# Nanobody substitutions against an AraC family regulator

The target was an AraC family transcriptional regulator from Listeriaceae.

Target sequence: PKKEAATSSKTSGEHKEIKQAIRYIKKNIHRSITLEEVANHVYLSPFYLSKLFKNELNINFINYVNEQKMLYAKEQLEKSDWAVHTIAKNLGFSRASYFCKVFKKEFKMTPKEYRDSLK

Starting nanobody, numbered sequentially along the chain: QVQLQESGGGLVQAGGSLRLSCTASGRTSRIYAMGWFRQAPGKEREFVATVRLVSGITDYADSVKGRFTISRDNAKNTVYLQMNSLKPEDTAVYYCAASRAVSGSSASPYAYWGQGTQVTVSS

Here is the predicted structure of the unmutated complex.
Amino acid sequence: PKKEAATSSKTSGEHKEIKQAIRYIKKNIHRSITLEEVANHVYLSPFYLSKLFKNELNINFINYVNEQKMLYAKEQLEKSDWAVHTIAKNLGFSRASYFCKVFKKEFKMTPKEYRDSLK
Amino acid sequence: QVQLQESGGGLVQAGGSLRLSCTASGRTSRIYAMGWFRQAPGKEREFVATVRLVSGITDYADSVKGRFTISRDNAKNTVYLQMNSLKPEDTAVYYCAASRAVSGSSASPYAYWGQGTQVTVSS
Repeated sequence: PKKEAATSSKTSGEHKEIKQAIRYIKKNIHRSITLEEVANHVYLSPFYLSKLFKNELNINFINYVNEQKMLYAKEQLEKSDWAVHTIAKNLGFSRASYFCKVFKKEFKMTPKEYRDSLK
Repeated sequence: QVQLQESGGGLVQAGGSLRLSCTASGRTSRIYAMGWFRQAPGKEREFVATVRLVSGITDYADSVKGRFTISRDNAKNTVYLQMNSLKPEDTAVYYCAASRAVSGSSASPYAYWGQGTQVTVSS
């Protein structure tokens, strides 16, 4: 049973599904993650889960996932010598060029520049 | 394991300014958001400001909008709270907080907290 958007506040239920969704995203950060699969995991429609992220967290689902992946990438650039394309692949990006574009947008430098700045 | 250290609190006259700093140490690369909460004597801890460390998106309590500015310096693992036009009702212990999961005005998702720094605004 899936829960559609409600007209009233559901503090305990919304916190539960958001917590479960976040936990699932972090557990599966190493691959592509879709709105549909996370919604199914927390027993909500994709539409309702999307509205929960916007209404409760002030961020759309895809942007949230990408922000979490960028934090993981930052950690791997700091703590490993893995090639940038390997980090991107291990985060579910099919194209390293797209990963680098997203990273640069968020951190104002490329992954290589970031790693070099840690010296 | 994340440790948060606040600094910059003190006594200031109404209308004045203070800048608080919070430096994170430990496993800081996983921090999603950092923010500030405050607690006056006899009152519940209340949200002040938060910033998402990747995007830089901020949010503020209505009572401080236009007067307080949160910013981040990711290279130093530090967030700042610039407090201008201070009022006696801003007097409180200010706590730095960090979350690995969300940003928001609720305290419960913030797993890491500093010891607090006292801000006192005299009239």

Every structure and effect described here was predicted by computer, and none was measured.

## Step 1: R27K+Y32F

We began in CDR1 with R27K+Y32F, which was predicted to improve binding and became the running best. Phe32 still packed against target Tyr64, Glu67 and Leu71 but, lacking a hydroxyl, lost the hydrogen bond to Glu67. Arg27 had only grazed target Lys79, and Lys27 made no lasting contact. Nearby, binder Arg30 gained packing and a hydrogen bond with target Tyr72, which may have outweighed the loss.

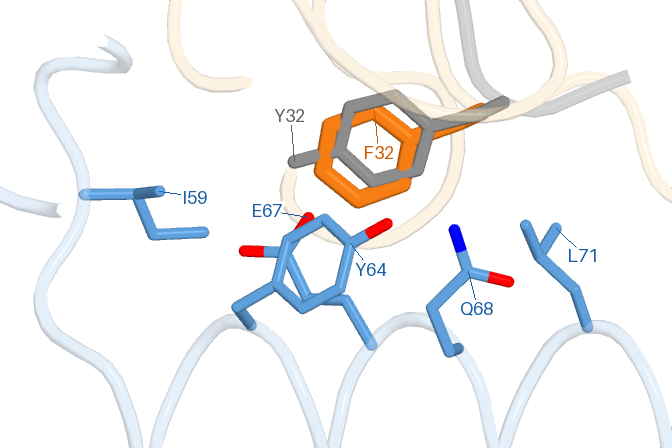
Y32F beside target Tyr64, Glu67 and Leu71, with the old side chain gray, the new one orange and target residues blue. These views use one predicted model apiece and draw its polar contacts as dashes; some don't hold up in repeat predictions, and the text doesn't count them.

## Step 2: F32L+R52Y

With F32L+R52Y, the modelled interaction got far weaker, and the binder could not be reliably placed. In CDR2, Arg52 had formed a salt bridge with target Glu67, lain against Ile59 and hydrogen-bonded to the Asn58 backbone. Tyrosine lacked the charge, while leucine removed the ring at position 32. Either could have been responsible.

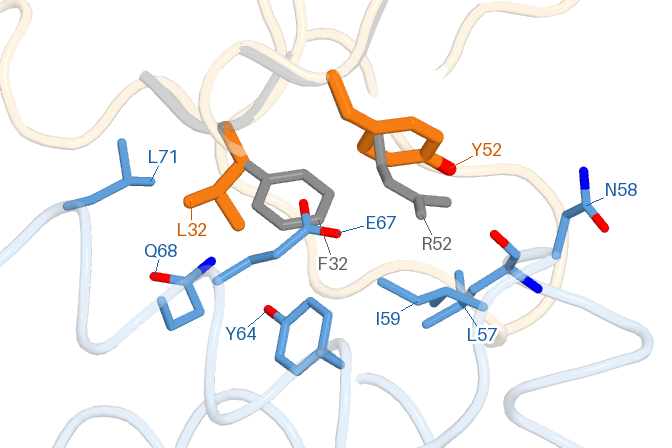
F32L+R52Y overlaid on the earlier pose, near target Asn58, Ile59, Tyr64 and Glu67.

## Step 3: S29T+F32W+V102L

S29T+F32W+V102L came out far behind in the prediction. Binder Ser29 had contacted target Glu75 and Glu78, and Val102, in CDR3, had rested on target Leu57. All three side chains grew, so crowding was plausible, but there was no trustworthy structure to confirm it.

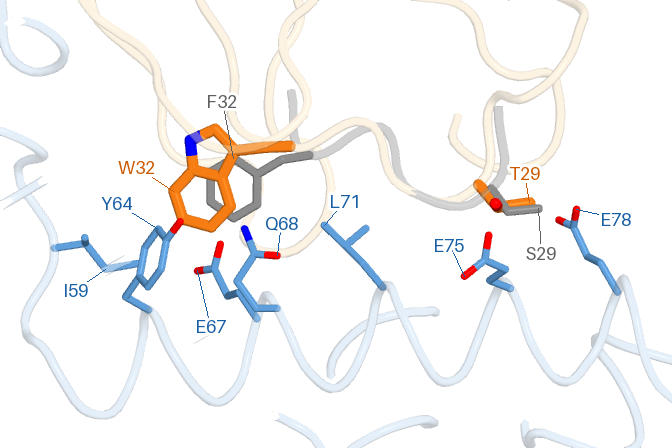
F32W and S29T with target Tyr64, Leu71, Glu75 and Glu78.

## Step 4: K27R+R100A

Predicted binding was greatly reduced by K27R+R100A. The first substitution merely restored a starting residue, which cast suspicion on the second. Yet Arg100, in CDR3, had bonded to target Lys26 and Gln68 through its backbone, which alanine also offered, so the contacts did not explain the loss.

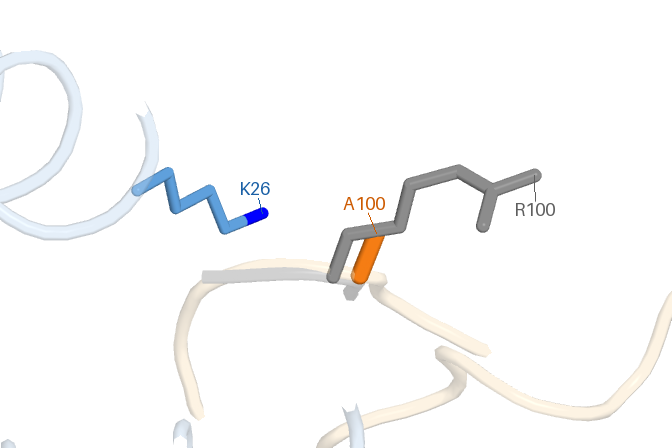
R100A beside target Lys26.

## Step 5: F32W+S103R

F32W+S103R was predicted to destabilize the complex severely, leaving its arrangement uncertain. Tryptophan may have been too large for the spot against target Tyr64 and Leu71. But a long, charged arginine also replaced binder Ser103, which had only brushed target Leu57.

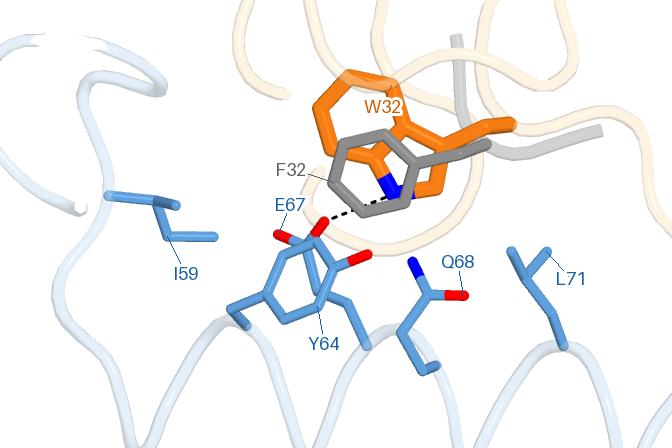
F32W among target Tyr64, Glu67 and Leu71.

## Step 6: S29R+R30D

Next came S29R+R30D, predicted to impair binding greatly. Binder Arg30 had lain across target Leu71 and Tyr72 and formed a salt bridge with Glu75. A short, negative aspartate would probably have been repelled there, and an arginine one position earlier did not preserve a credible complex.

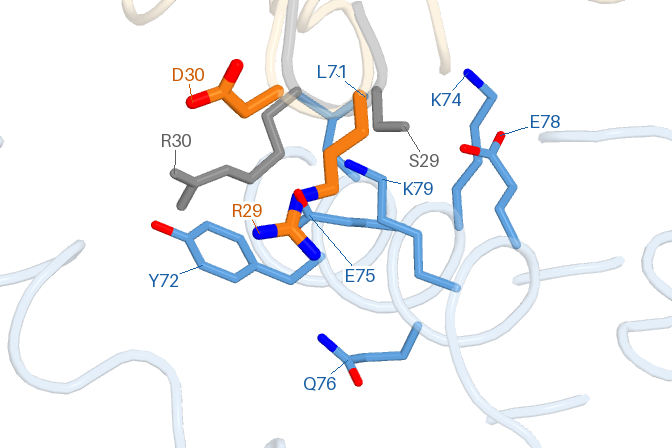
S29R+R30D superimposed on the earlier pose, with target Tyr72, Glu75 and Glu78.

## Step 7: I31V+R52G

I31V+R52G made the modelled interaction much weaker. Binder Ile31 had scarcely reached target Leu71, so trimming it seemed the smaller change. Glycine erased the whole side chain that had linked CDR2 to target Asn58, Ile59 and Glu67, and may also have loosened the loop.

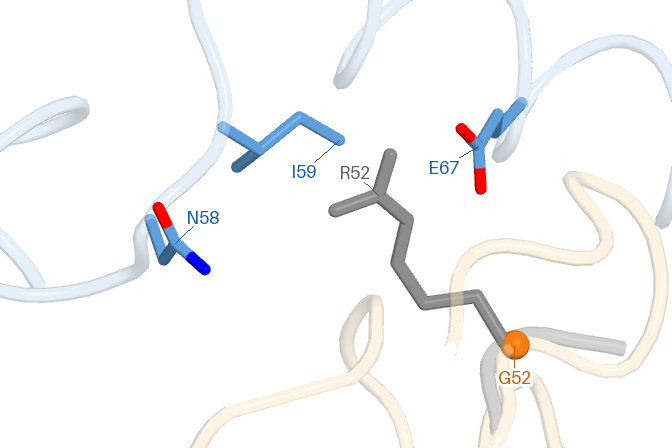
R52G placed on the earlier pose, beside target Asn58, Ile59 and Glu67.

## Step 8: F32Y+A111D

The prediction put F32Y+A111D far behind the running best. Tyr32 had fitted in the starting binder, and Ala111, in CDR3, had no persistent target contact, so the interface offered no explanation. Perhaps the new charge disturbed the loop itself.

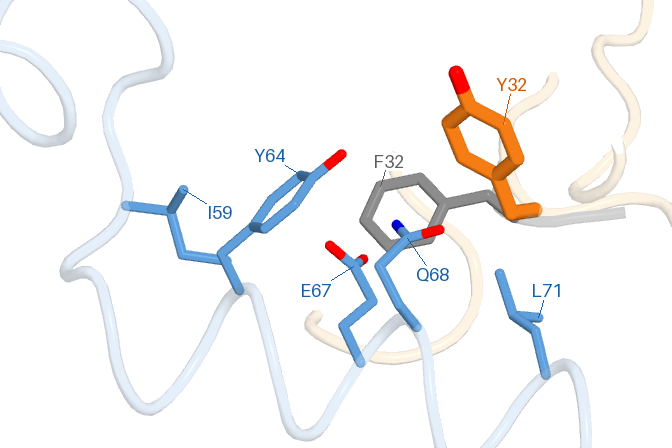
F32Y near target Tyr64, Glu67 and Leu71.

## Step 9: V54W+R100E

After V54W+R100E, predicted binding was sharply reduced. Val54, in CDR2, had nestled among target Glu67, Leu71, Glu106 and Phe107, where tryptophan may not have fitted. The charge at binder position 100 was reversed too, and the two effects could not be separated.

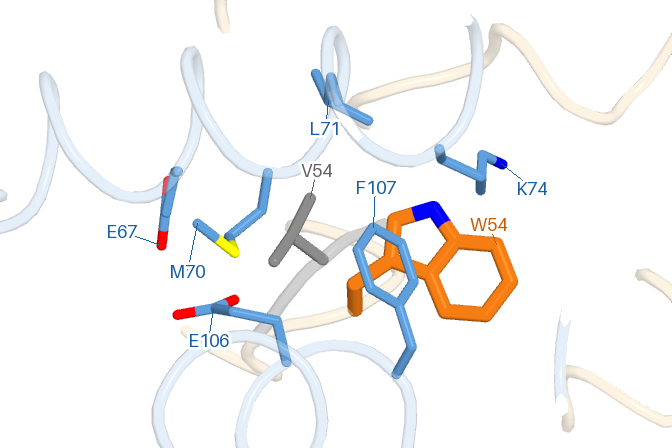
V54W with target Glu67, Leu71, Glu106 and Phe107.

## Step 10: I31V+R52I

I31V+R52I was predicted to destabilize the complex greatly. Unlike glycine, isoleucine offered a hydrophobic surface, but it could not replace the polar bonds from Arg52 to target Asn58 and Glu67. That suggested a need for arginine, although I31V accompanied both replacements.

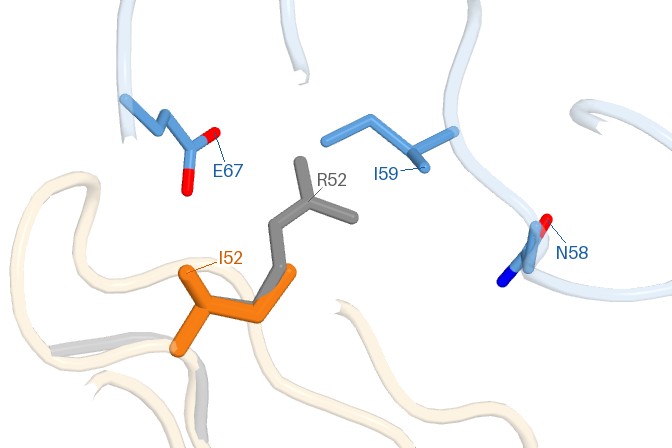
R52I overlaid on the earlier pose, with target Asn58, Ile59 and Glu67.

## Step 11: K27Q+S103V

The modelled interaction got far weaker with K27Q+S103V. Binder Lys27 had no regular partner and Ser103 only skimmed target Leu57, so the contacts left this drop unexplained.

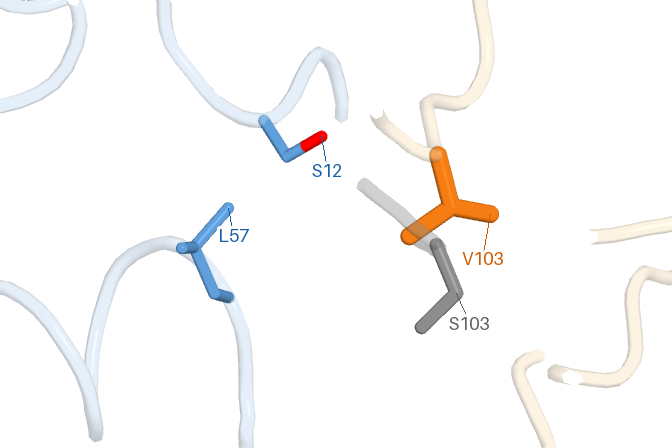
S103V near target Ser12 and Leu57.

## Step 12: F32Y+A101S

F32Y+A101S came out ahead in the prediction and became the running best, with Lys27 carried along. Tyr32 regained its hydrogen bond to target Glu67. In CDR3, Ser101 kept alanine's packing on target Ile22 and its backbone bond to Tyr64, while adding a hydrogen bond to Lys26. Both new hydroxyls may have helped. Notice that F32Y also appeared in step 8, so the opposite outcomes turned on its companion substitutions.

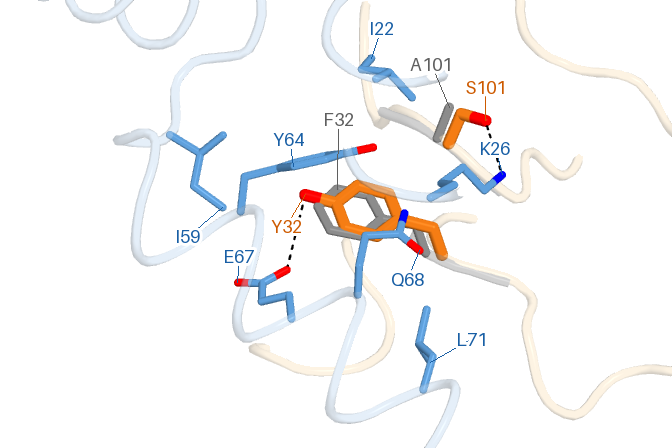
F32Y+A101S with target Ile22, Lys26, Tyr64 and Glu67.

## Step 13: R30N+R100H+S108E

R30N+R100H+S108E was predicted to impair binding severely. Asparagine lacked the reach and charge that binder Arg30 had brought to target Tyr72 and Glu75. CDR3 also lost Arg100 and gained an acid near target Lys19, so the cause remained open.

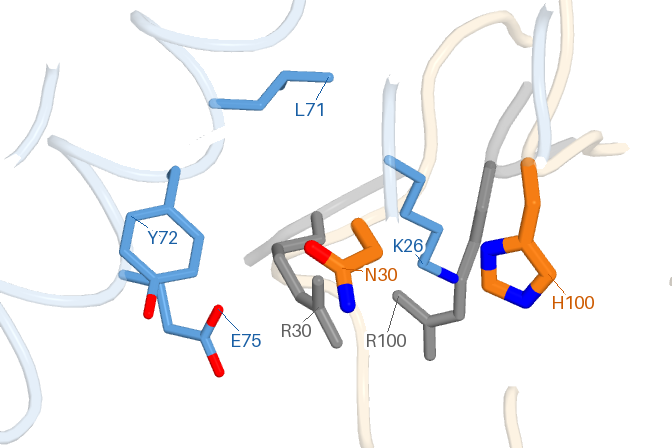
R30N and R100H beside target Lys26, Tyr72 and Glu75.

## Step 14: S29D+R100W+S108F

With S29D+R100W+S108F, predicted binding was heavily reduced. Binder Ser29 had hydrogen-bonded to target Glu75, so aspartate would have set one acid against another. The two bulky aromatics in CDR3 could also have interfered.

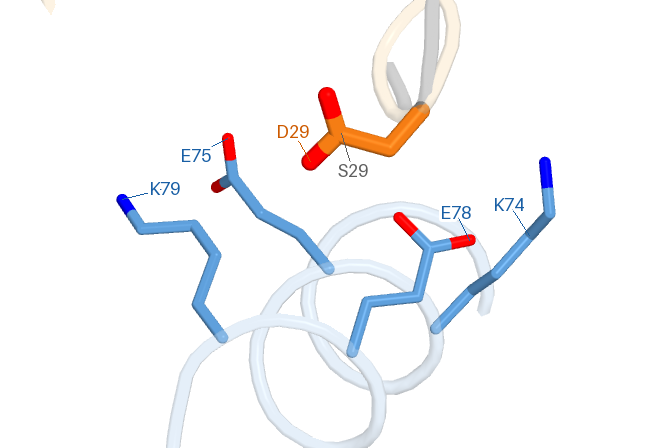
S29D mapped onto the earlier pose, near target Glu75 and Glu78.

## Step 15: R30N+S55R

R30N+S55R fell far behind in the prediction. Besides removing the binder's salt bridge to target Glu75, it replaced Ser55 in CDR2, which had hydrogen-bonded to target Glu67. Arginine suited that acid in charge but may have been too long.

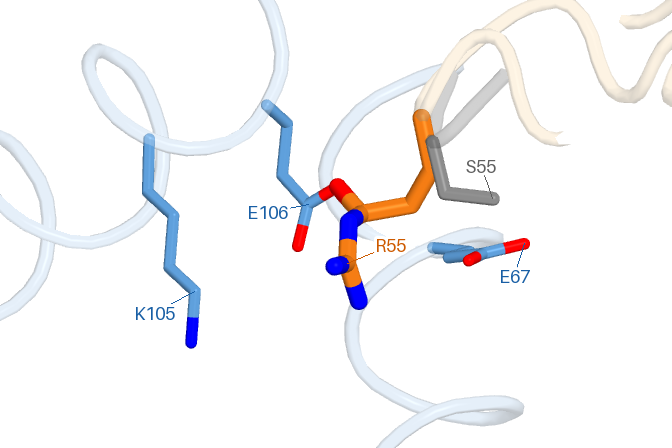
S55R with target Glu67, Lys105 and Glu106.

## Step 16: S29D+R30K+V54P

S29D+R30K+V54P left the modelled interaction much weaker. Lys30 kept the positive charge but perhaps not arginine's hold on target Tyr72. Meanwhile, Asp29 risked repulsion from target Glu75, and proline may have distorted CDR2 where valine had met target Leu71 and Phe107.

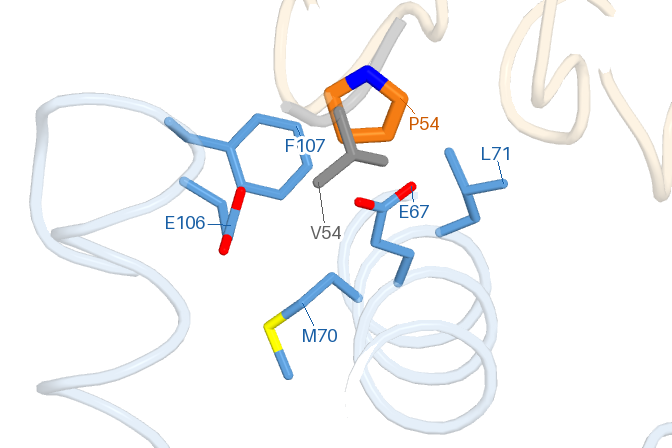
V54P superimposed on the earlier pose, among target Glu67, Leu71 and Phe107.

## Step 17: Y32F+V102H+S105K

Y32F+V102H+S105K was predicted to stabilize the complex and became the running best. Phe32 lost contact with target Glu67 but stayed against Tyr64 and Leu71. His102 rested on target Leu57 as valine had, and Lys105, like serine before it, found no stable partner. Binder Ser103 gained a hydrogen bond to the Leu57 backbone, so CDR3 may have settled better, though no single substitution could be credited.

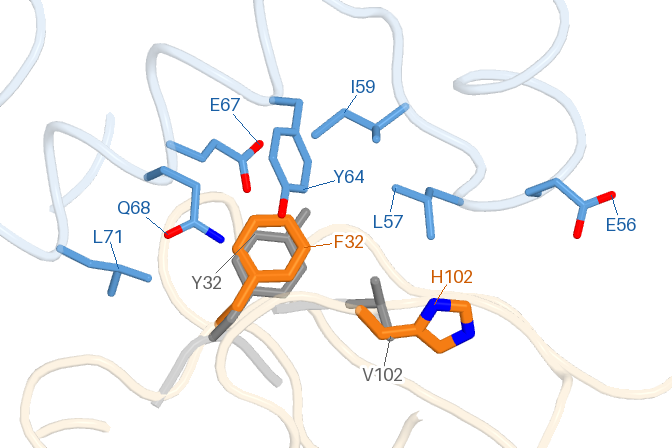
Y32F and V102H beside target Leu57, Tyr64 and Leu71.

## Step 18: S29M+R30N

Predicted binding was greatly reduced by S29M+R30N, and no dependable complex emerged. Both original residues had touched target Glu75. Losing the Arg30 salt bridge was a likely cause, although methionine's bulk could have contributed.

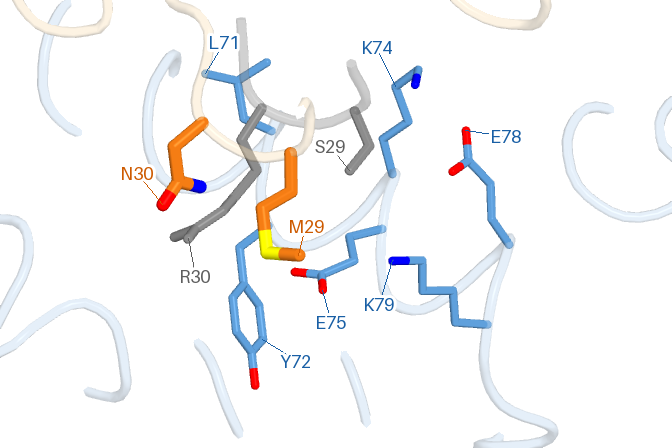
S29M+R30N near target Leu71, Tyr72 and Glu75.

## The design with R27K+Y32F+A101S+V102H+S105K

The overall best came from step 17 and stood far ahead of the start in the prediction.

Final sequence: QVQLQESGGGLVQAGGSLRLSCTASGKTSRIFAMGWFRQAPGKEREFVATVRLVSGITDYADSVKGRFTISRDNAKNTVYLQMNSLKPEDTAVYYCAASRSHSGKSASPYAYWGQGTQVTVSS

Its confidently modelled interface included hydrogen bonds from binder Asp59 to target Asn58 and from binder Ser106 to the backbone of target Gly13. The bond from Ser101 to target Lys26 was no longer seen.

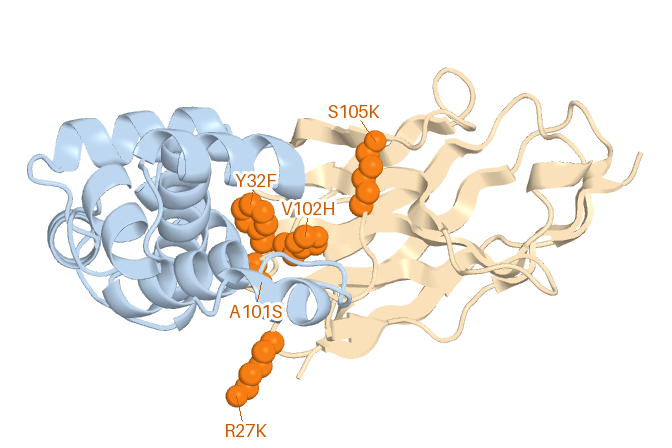
The whole final complex, with the target pale blue, the binder pale orange and side chains that differ from the start as orange spheres.

So what did this target want? The predictions favored binder arginines at 30 and 52, paired with target Glu75 and Glu67. They favored phenylalanine or tyrosine at 32 against target Tyr64 and Leu71, a compact valine at 54 by target Leu71 and Phe107, and small serines at 29 and 55. In CDR3, the favored binder kept Arg100 with its backbone bonds, a small residue at 101 against target Ile22, and His102 and Ser103 on target Leu57.

The predictions went against designs that replaced binder Arg30, Arg52 or Arg100, put acids at 29 or 30, placed leucine or tryptophan at 32, or altered Val54 or Ser103. Because substitutions always came in groups, each of these preferences remained an inference.